A Helical Minibinder Against 6-Carboxy-5,6,7,8-Tetrahydropterin Synthase

A tryptophan at the end of a helix marks the binding site on this bacterial enzyme, 6-carboxy-5,6,7,8-tetrahydropterin synthase. Leucines and a methionine lie nearby, with charged residues at the helix's other end. All structures here are computed, and every change in binding is a model's estimate of interface quality, not a measurement.

Target sequence: MKVVKSFSFDIAHMLDCHDGKCKNLHGHTYRLEVEISGELIQDGPKEGMIMDFSDLKQAVKQWIVDPMDHAFLYNTKSEREVALAEMLEGWDLKTYALDCRTTAEAVSYHIYHVLREQGNLPVTRIRLWETPTSYSEYEGE

Starting binder, 69 residues: GRHWSSEGMKFIMKIAAAAASYAVEGDEEDLREFYEALEEMLREMGGTEESRAIYRRALEAIERVAARR

Backbone model:
Amino acid sequence: MKVVKSFSFDIAHMLDCHDGKCKNLHGHTYRLEVEISGELIQDGPKEGMIMDFSDLKQAVKQWIVDPMDHAFLYNTKSEREVALAEMLEGWDLKTYALDCRTTAEAVSYHIYHVLREQGNLPVTRIRLWETPTSYSEYEGE
Amino acid sequence: GRHWSSEGMKFIMKIAAAAASYAVEGDEEDLREFYEALEEMLREMGGTEESRAIYRRALEAIERVAARR
Repeated sequence: MKVVKSFSFDIAHMLDCHDGKCKNLHGHTYRLEVEISGELIQDGPKEGMIMDFSDLKQAVKQWIVDPMDHAFLYNTKSEREVALAEMLEGWDLKTYALDCRTTAEAVSYHIYHVLREQGNLPVTRIRLWETPTSYSEYEGE
Repeated sequence: GRHWSSEGMKFIMKIAAAAASYAVEGDEEDLREFYEALEEMLREMGGTEESRAIYRRALEAIERVAARR
């Protein structure tokens, strides 16, 4: 059995471009779809569910949505992005570090593994919409 | 902590990006962009406590960058 819960949050990021147009610092409203699968609960007040949707919501908010919402997502391997993150932190603004370029593909991969490994959720698919018409999707592997 | 308005956030991001680029590259164009973003912010948000706070922190940030070089 599979169920999907949707979330929304805002980020800013840039892709370091040494040889092209200077950093395009811009924002996205991400729409995040988290798919979980598992066996149905057999008894009690949650019978017939994979898990309670409020528990799913709370875990995804704790591990992903609340830390990333209104954050500057950045690549710790980019000197320019690190410098910007440090400046923004000096302005009391939220940042969120990744160890790679902050492409939708990389962010989708990151979300999947955080929710499985730290959130202990039975996630089978992440879909991340960075515009109303385009998404990145990761299913593991 | 401090809550910045949507317009303030827009200018903070422009100002900080130019300062960060200057810190890494040392390019005079980045420094020019920094001061241009400040001037634009003052034209659009001038006379507010928020604009003064942004201005003050921006000068402190660029001063620290200059001191490191």

The binder lays its first helix along the site, while its third helix meets target Trp91. Each variant is built on the best design so far, the baseline, and compared with it. Replaced residues always belong to the binder, and the partners they touch to the target.

The first variant changes alanine 61 to glutamate in the third helix, where the alanine makes no steady target contact. The calculation favors it, and it becomes the baseline. Glu61 packs against target Met87 and hydrogen bonds to Trp91. The longer side chain probably helps by reaching a surface that alanine cannot, although binder Arg57 loses its salt bridge to target Asp92.

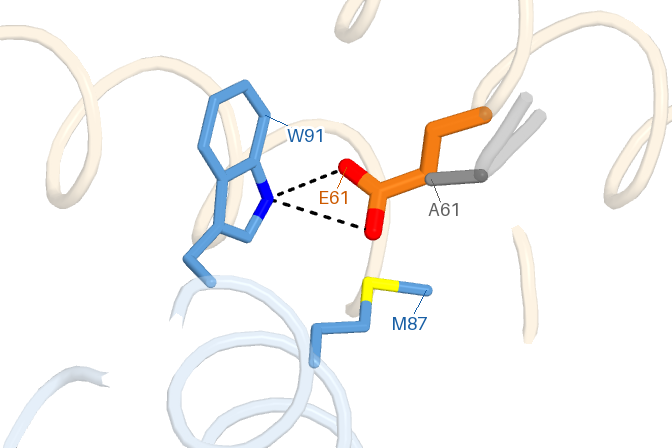
Alanine 61 to glutamate beside target Met87 and Trp91, with the old side chain gray, the new one orange and target residues blue. Throughout, dashed lines are the polar contacts of just the one model drawn; some don't hold up in repeat predictions, and the text doesn't count them.

Methionine 13 to proline alters a first-helix residue that rests on target Ala12 and Leu25. This variant is predicted to bind more weakly. Pro13 only grazes Leu25 and Leu88, and the hydrogen bond from binder Glu61 disappears. Proline has little reach and no backbone amide hydrogen, so it likely costs both packing and helix regularity.

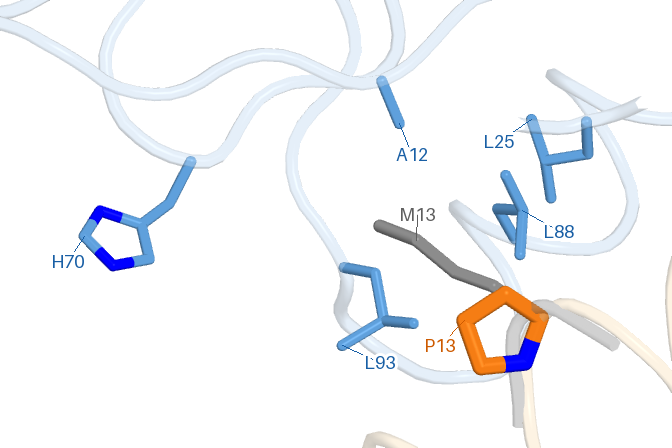
Methionine 13 to proline near target Ala12, Leu25, Leu88 and Leu93.

The next variant combines methionine 9 to glutamine, lysine 10 to phenylalanine, alanine 16 to methionine and alanine 66 to lysine. Met9 packs on target Leu93, Ala16 brushes Leu84, Met87 and Leu88, and the other two have no steady partner. The modelled interface improves, and all four replacements are carried forward. Gln9 keeps Leu93, Met16 packs against Met87 and Trp91, and Phe10 and Lys66 make no steady contact. Binder Met13 also gains Leu88 and Leu93. Better filling at position 16 is a plausible cause, but no replacement is tested alone.

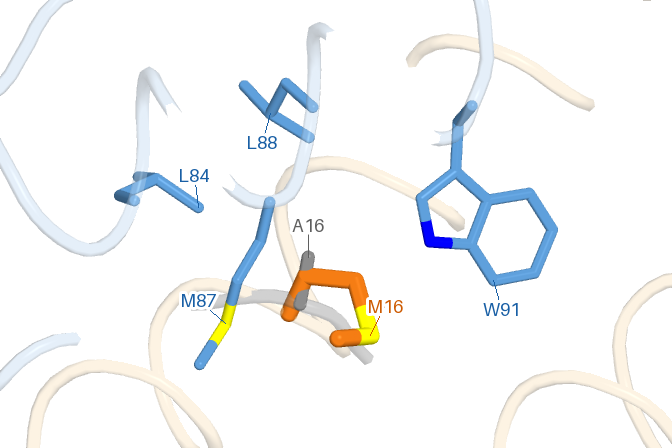
Alanine 16 to methionine among target Leu84, Met87, Leu88 and Trp91.

Glutamine 9 to histidine, alanine 20 to leucine, glutamate 25 to glutamine and glutamate 61 to proline come together. The old residues respectively touch target Leu93, sit against Ala83, Leu84 and Met87, pair with Arg80, and hydrogen bond to Trp91. The calculation strongly disfavors the variant and finds no reliable binding arrangement. Crowding at position 20 and a proline within the third helix are both possible causes.

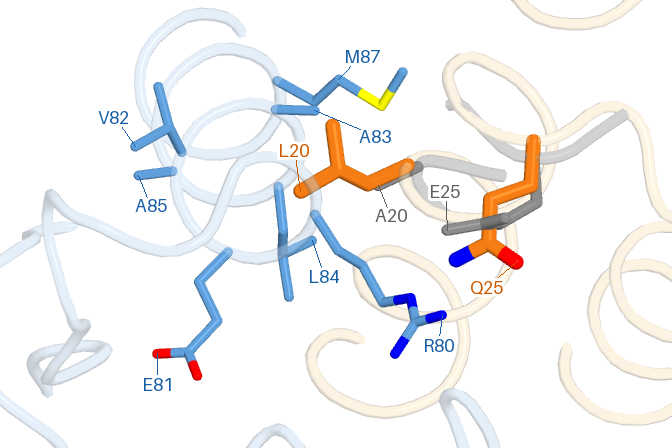
Alanine 20 to leucine and glutamate 25 to glutamine, overlaid on the baseline pose near target Arg80, Ala83, Leu84 and Met87.

Another set comprises arginine 2 to tyrosine, serine 6 to glycine, methionine 13 to isoleucine and glutamate 61 to phenylalanine. In the baseline, Arg2 grazes target Asp92, Ser6 hydrogen bonds to His70, Met13 packs on Phe72, Leu88 and Leu93, and Glu61 bonds to Trp91. Predicted binding is much weaker. Tyr2 and Gly6 lack steady partners, Ile13 touches Leu25 and Leu88, and Phe61 lies on Met87. The lost hydrogen bonds and the altered packing may all contribute.

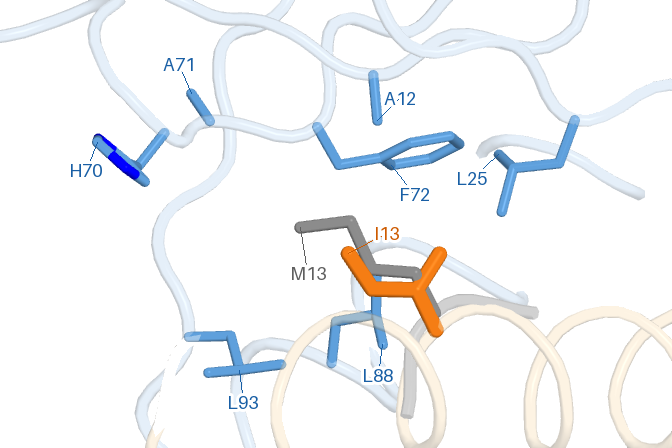
Methionine 13 to isoleucine near target Leu25, Phe72, Leu88 and Leu93.

Glutamate 25 to aspartate shortens the first-helix side chain that forms a salt bridge with target Arg80. Predicted binding is essentially unchanged, and the baseline stays. Asp25 has no steady partner, which suggests that this salt bridge adds little, at least while the negative charge remains.

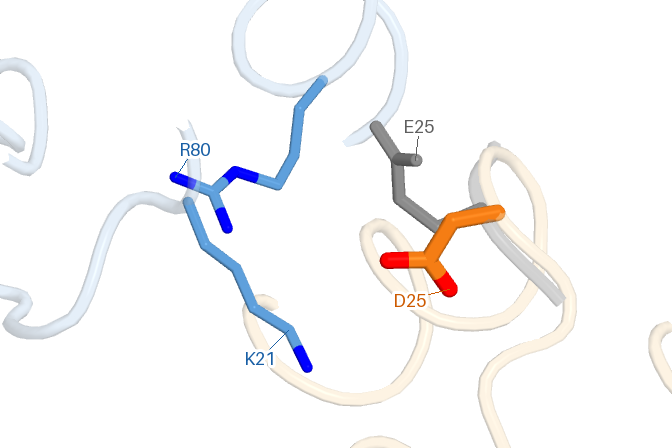
Glutamate 25 to aspartate near target Lys21 and Arg80.

Lysine 14 to arginine affects a first-helix residue that only skims target Leu25. The calculation rates the two about equally, so lysine is kept. Arg14 makes the same marginal contact, as might be expected when one long, positive side chain replaces another.

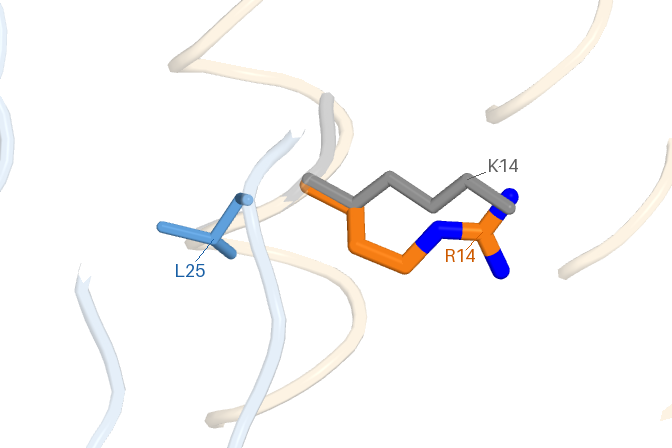
Lysine 14 to arginine beside target Leu25.

Glutamate 29 to alanine, glutamate 36 to arginine and alanine 37 to leucine, all in the second helix, accompany isoleucine 62 to leucine in the third. Glu29 lightly touches target Lys21, and the others have no steady contact. The variant is predicted to bind more tightly and becomes the baseline. None of the new side chains holds the target, though binder Phe10 gains His26 and binder Trp4 loses Leu93. The contacts do not readily explain the gain, which may arise indirectly through the binder's own helix packing.

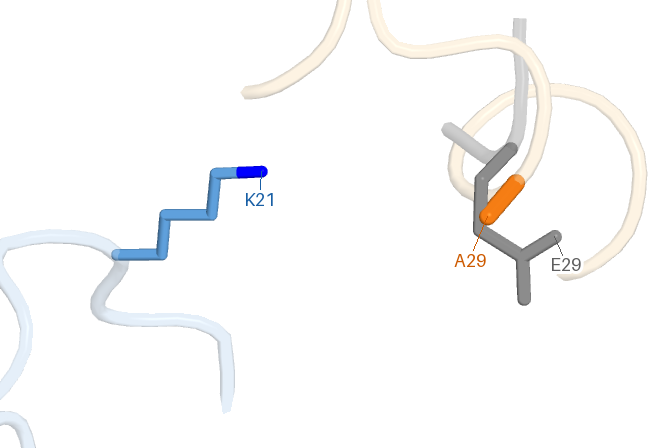
Glutamate 29 to alanine near target Lys21.

The following variant carries phenylalanine 10 to tryptophan, alanine 17 to serine, alanine 19 to aspartate and valine 24 to threonine. Phe10 by now lies across target Ala12, Leu25, His26 and Gly27, while Ala17 meets Leu84, Ala19 brushes Met87 and Val24 touches Glu79. The modelled interface deteriorates sharply, leaving no dependable pose. Added polarity along a largely nonpolar face could be responsible, as could the larger ring at position 10.

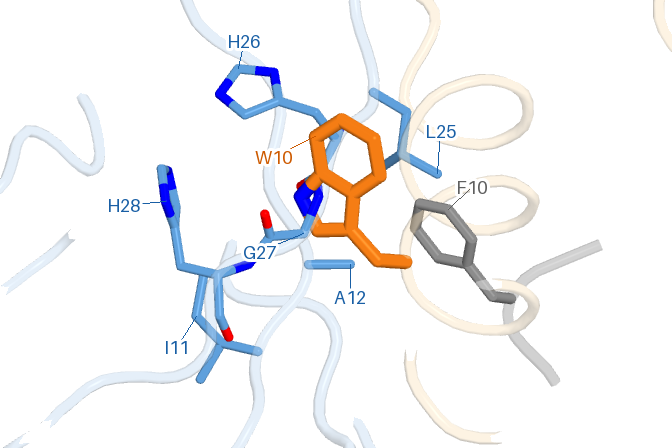
Phenylalanine 10 to tryptophan, overlaid on the baseline pose beside target Ala12, Leu25, His26 and Gly27.

Methionine 13 to phenylalanine is combined with lysine 14 to arginine, glutamate 25 to arginine and alanine 58 to valine. Met13 sits against target Phe72, Leu88 and Leu93, Lys14 against Leu25 and Ala58 against Trp91, while Glu25 pairs with Arg80. The set is predicted to weaken binding greatly. Phe13 retains the methionine's partners and adds Ala12 and Ala71, and Arg14 and Val58 keep theirs. However, Arg25 brings positive charge close to target Lys23 and Arg80, binder Trp4 leaves Trp91, and binder Ser6 loses His70. Repulsion and rearrangement may outweigh the added packing.

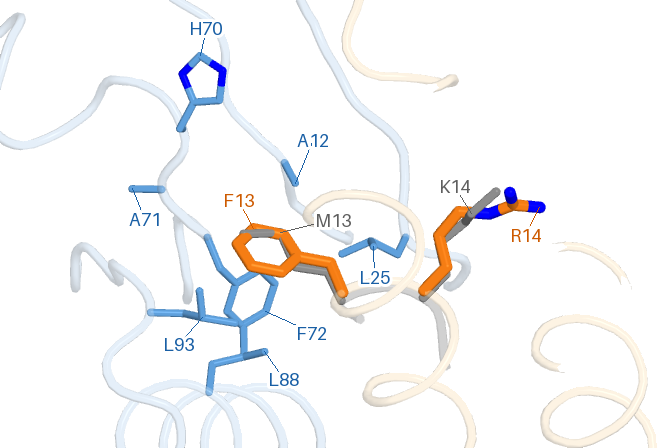
Methionine 13 to phenylalanine and lysine 14 to arginine near target Ala12, Leu25, Phe72, Leu88 and Leu93.

Methionine 13 to leucine, on its own, changes the side chain lodged against target Phe72, Leu88 and Leu93. The calculation disfavors it. Leu13 keeps Leu88 and meets Leu25 but loses Phe72 and Leu93. Binder Trp4 shifts from Trp91 toward target Ile11, Ala12 and His70, and the hydrogen bond from binder Ser6 breaks. Because leucine is similarly hydrophobic, methionine's advantage probably lies in its long, unbranched shape.

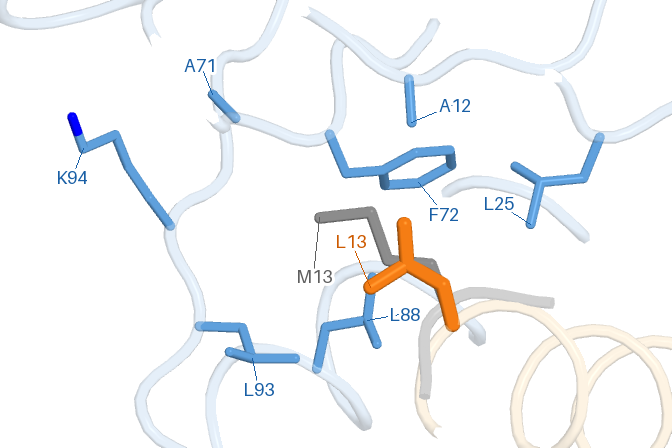
Methionine 13 to leucine among target Leu25, Phe72, Leu88 and Leu93.

Lysine 14 to tyrosine, serine 21 to tyrosine, isoleucine 54 to tryptophan and glutamate 61 to tryptophan form the next set. Lys14 rests on target Leu25 and Ser21 on Arg80, while Ile54 and Glu61 both contact Trp91. This variant is predicted to bind far more weakly, and the model cannot place it with confidence. So many large rings may not fit between the proteins, though their separate effects are unknown.

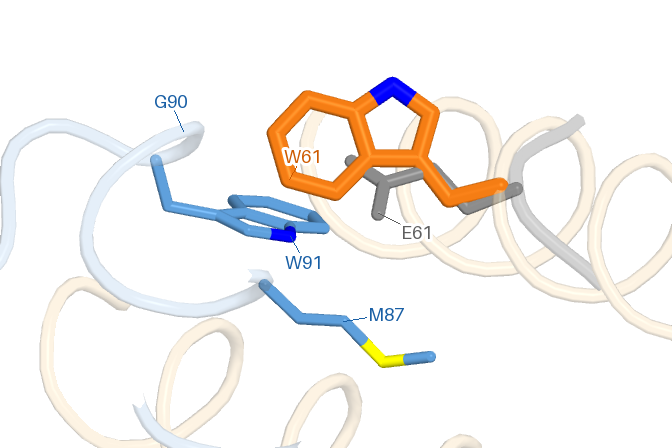
Glutamate 61 to tryptophan, overlaid on the baseline pose beside target Met87, Gly90 and Trp91.

A further variant joins isoleucine 12 to methionine, methionine 13 to isoleucine, alanine 20 to valine and arginine 57 to tyrosine. Ile12 touches target Trp91 and Leu93, Met13 reaches Phe72, Leu88 and Leu93, and Ala20 faces Ala83, Leu84 and Met87. Arg57 lies on Trp91 and hydrogen bonds to the Gly90 backbone. The modelled interface deteriorates severely. Met12 loses Trp91, Ile13 trades Phe72 for Ala71, Val20 moves to Met87 and Trp91, and Tyr57 keeps its packing without the hydrogen bond. Binder Trp4 also releases Trp91, and the pattern suggests that the first helix has slipped.

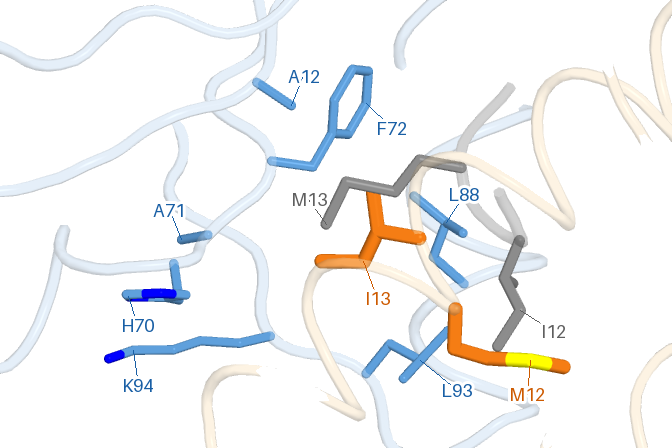
Methionine 13 to isoleucine and isoleucine 12 to methionine near target Ala71, Phe72, Leu88 and Leu93.

Alanine 17 to valine enlarges a first-helix residue that packs on target Leu84. The replacement is predicted to weaken binding greatly. Val17 touches Lys23 and Leu25 as well as Leu84, but binder Ser6 loses His70, Phe10 loses His26 and Met13 loses Phe72. The branched side chain seems to wedge the helix out of position, so new local contacts come at a cost farther along.

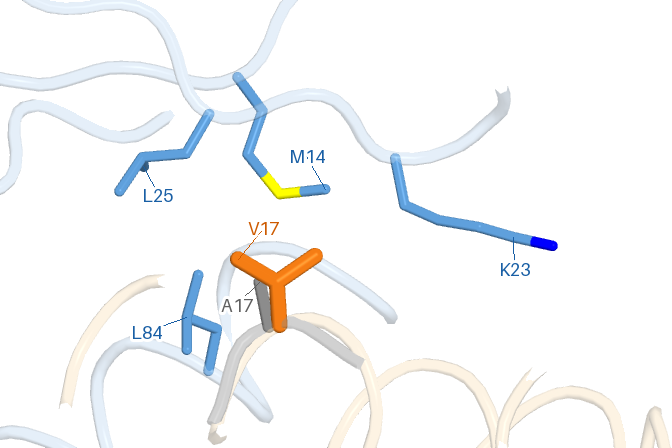
Alanine 17 to valine among target Lys23, Leu25 and Leu84.

Isoleucine 54 to valine trims a third-helix residue lying against target Trp91. The modelled interface is about as good as before, and isoleucine stays. Val54 still packs on the ring, so the extra carbon appears dispensable.

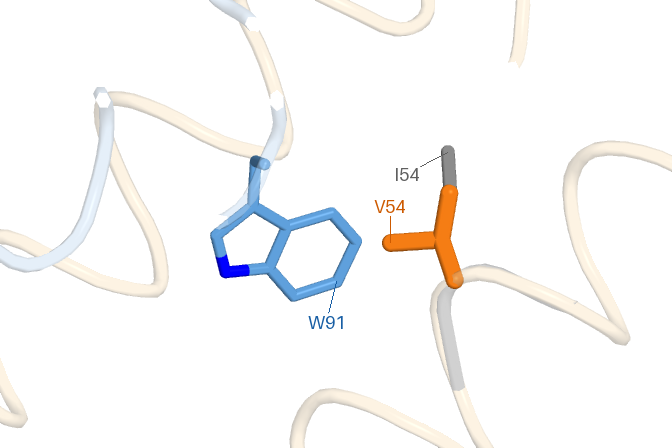
Isoleucine 54 to valine beside target Trp91.

Glutamine 9 to isoleucine, isoleucine 12 to aspartate, arginine 57 to phenylalanine and alanine 58 to glycine are made together. Gln9 and Ile12 touch target Leu93, Ile12, Arg57 and Ala58 all meet Trp91, and Arg57 also bonds to the Gly90 backbone. The calculation strongly disfavors the combination and yields no trustworthy complex. Plausible causes include a charge against nonpolar residues, the missing hydrogen bond donor and a helix loosened by glycine.

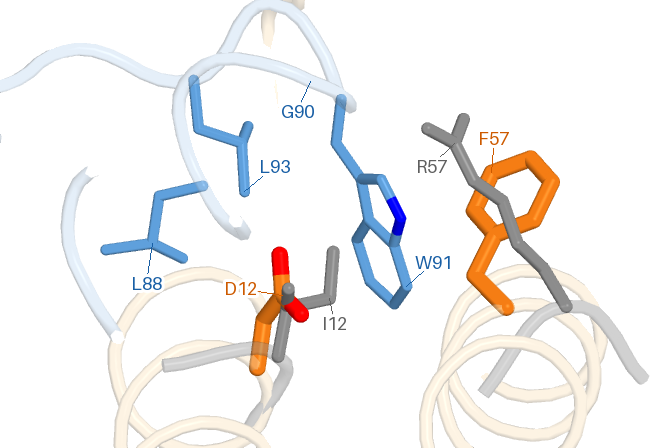
Isoleucine 12 to aspartate and arginine 57 to phenylalanine, overlaid on the baseline pose near target Gly90, Trp91 and Leu93.

Methionine 13 to leucine returns with alanine 19 to isoleucine, aspartate 27 to arginine and glutamate 28 to proline. Met13 contacts target Phe72, Leu88 and Leu93, Ala19 skims Met87, Asp27 skims Lys23, and Glu28 has no steady partner. Weaker binding is predicted. Leu13 again loses Phe72 and Leu93, Ile19 packs on Met87, Arg27 approaches the like-charged Arg80, and Pro28 makes no steady contact. Leucine alone is also disfavored, so it may account for much of the decline.

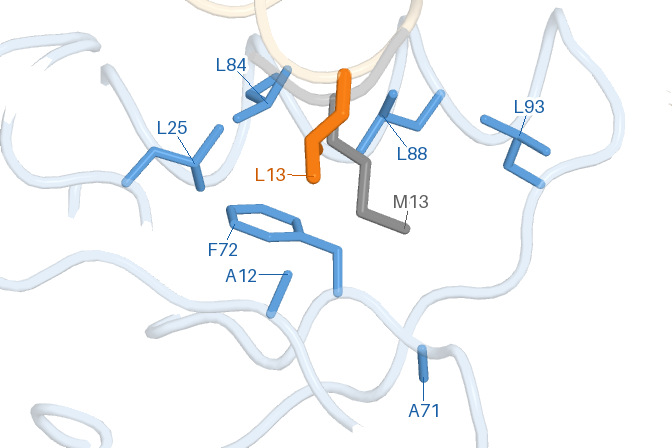
Methionine 13 to leucine near target Leu25, Phe72, Leu84, Leu88 and Leu93.

Isoleucine 12 to valine, alanine 17 to aspartate, valine 24 to isoleucine and isoleucine 54 to aspartate make up another variant. Ile12 packs on target Trp91 and Leu93, Ala17 on Leu84, Val24 on Glu79 and Ile54 on Trp91. Predicted binding falls steeply, and no convincing pose emerges. Both aspartates would face nonpolar surfaces, where shedding water is likely costly, but neither is tested alone.

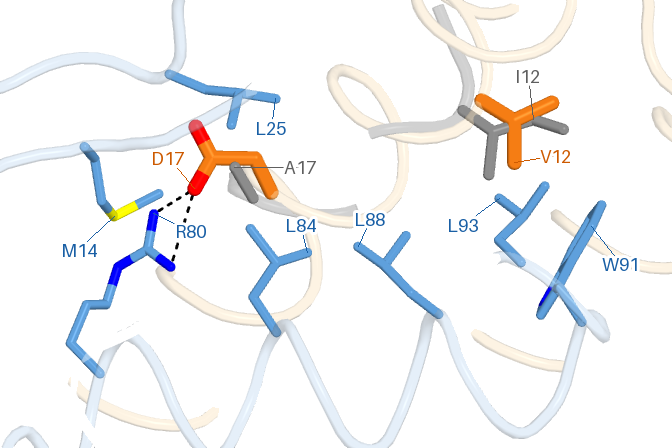
Alanine 17 to aspartate and isoleucine 12 to valine, overlaid on the baseline pose near target Leu84, Leu88, Trp91 and Leu93.

The best design is the baseline set by the eighth variant. It keeps Glu61 from the first variant, Gln9, Phe10, Met16 and Lys66 from the third, and Ala29, Arg36, Leu37 and Leu62 from the eighth. Its interface is modelled with confidence, and it is predicted to bind far more tightly than the starting design.

Final sequence: GRHWSSEGQFFIMKIMAAAASYAVEGDEADLREFYRLLEEMLREMGGTEESRAIYRRALEELERVKARR

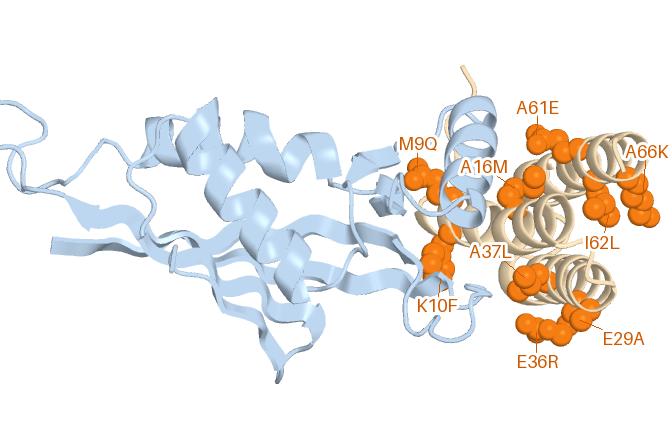
The final complex, with the target pale blue, the binder pale orange and side chains that differ from the start as orange spheres.

The predictions favor a binder that surrounds target Trp91. Binder Ile12, Met16, Ile54 and Ala58 supply nonpolar packing, with valine also tolerated at position 54. Binder Trp4 and Arg57 add hydrogen bonds to the target backbone, and Glu61, the only replacement shown to help on its own, bonds to Trp91.

Along the binder's first helix, the calculation prefers a flexible methionine at position 13, reaching target Phe72, Leu88 and Leu93, and a small alanine at position 17 against Leu84. Alanine at 20, phenylalanine at 10 and serine at 6 also belong to the favored interface, though their support comes only from combined replacements. Conservative changes at positions 14 and 25 matter little.

The clearest things to avoid are leucine or proline at binder position 13 and valine at 17. Combined variants also argue, less directly, against charges on the nonpolar face, clusters of large rings, and positive residues near target Lys23 and Arg80. In these models, added contacts are of little use when they displace the rest of the interface.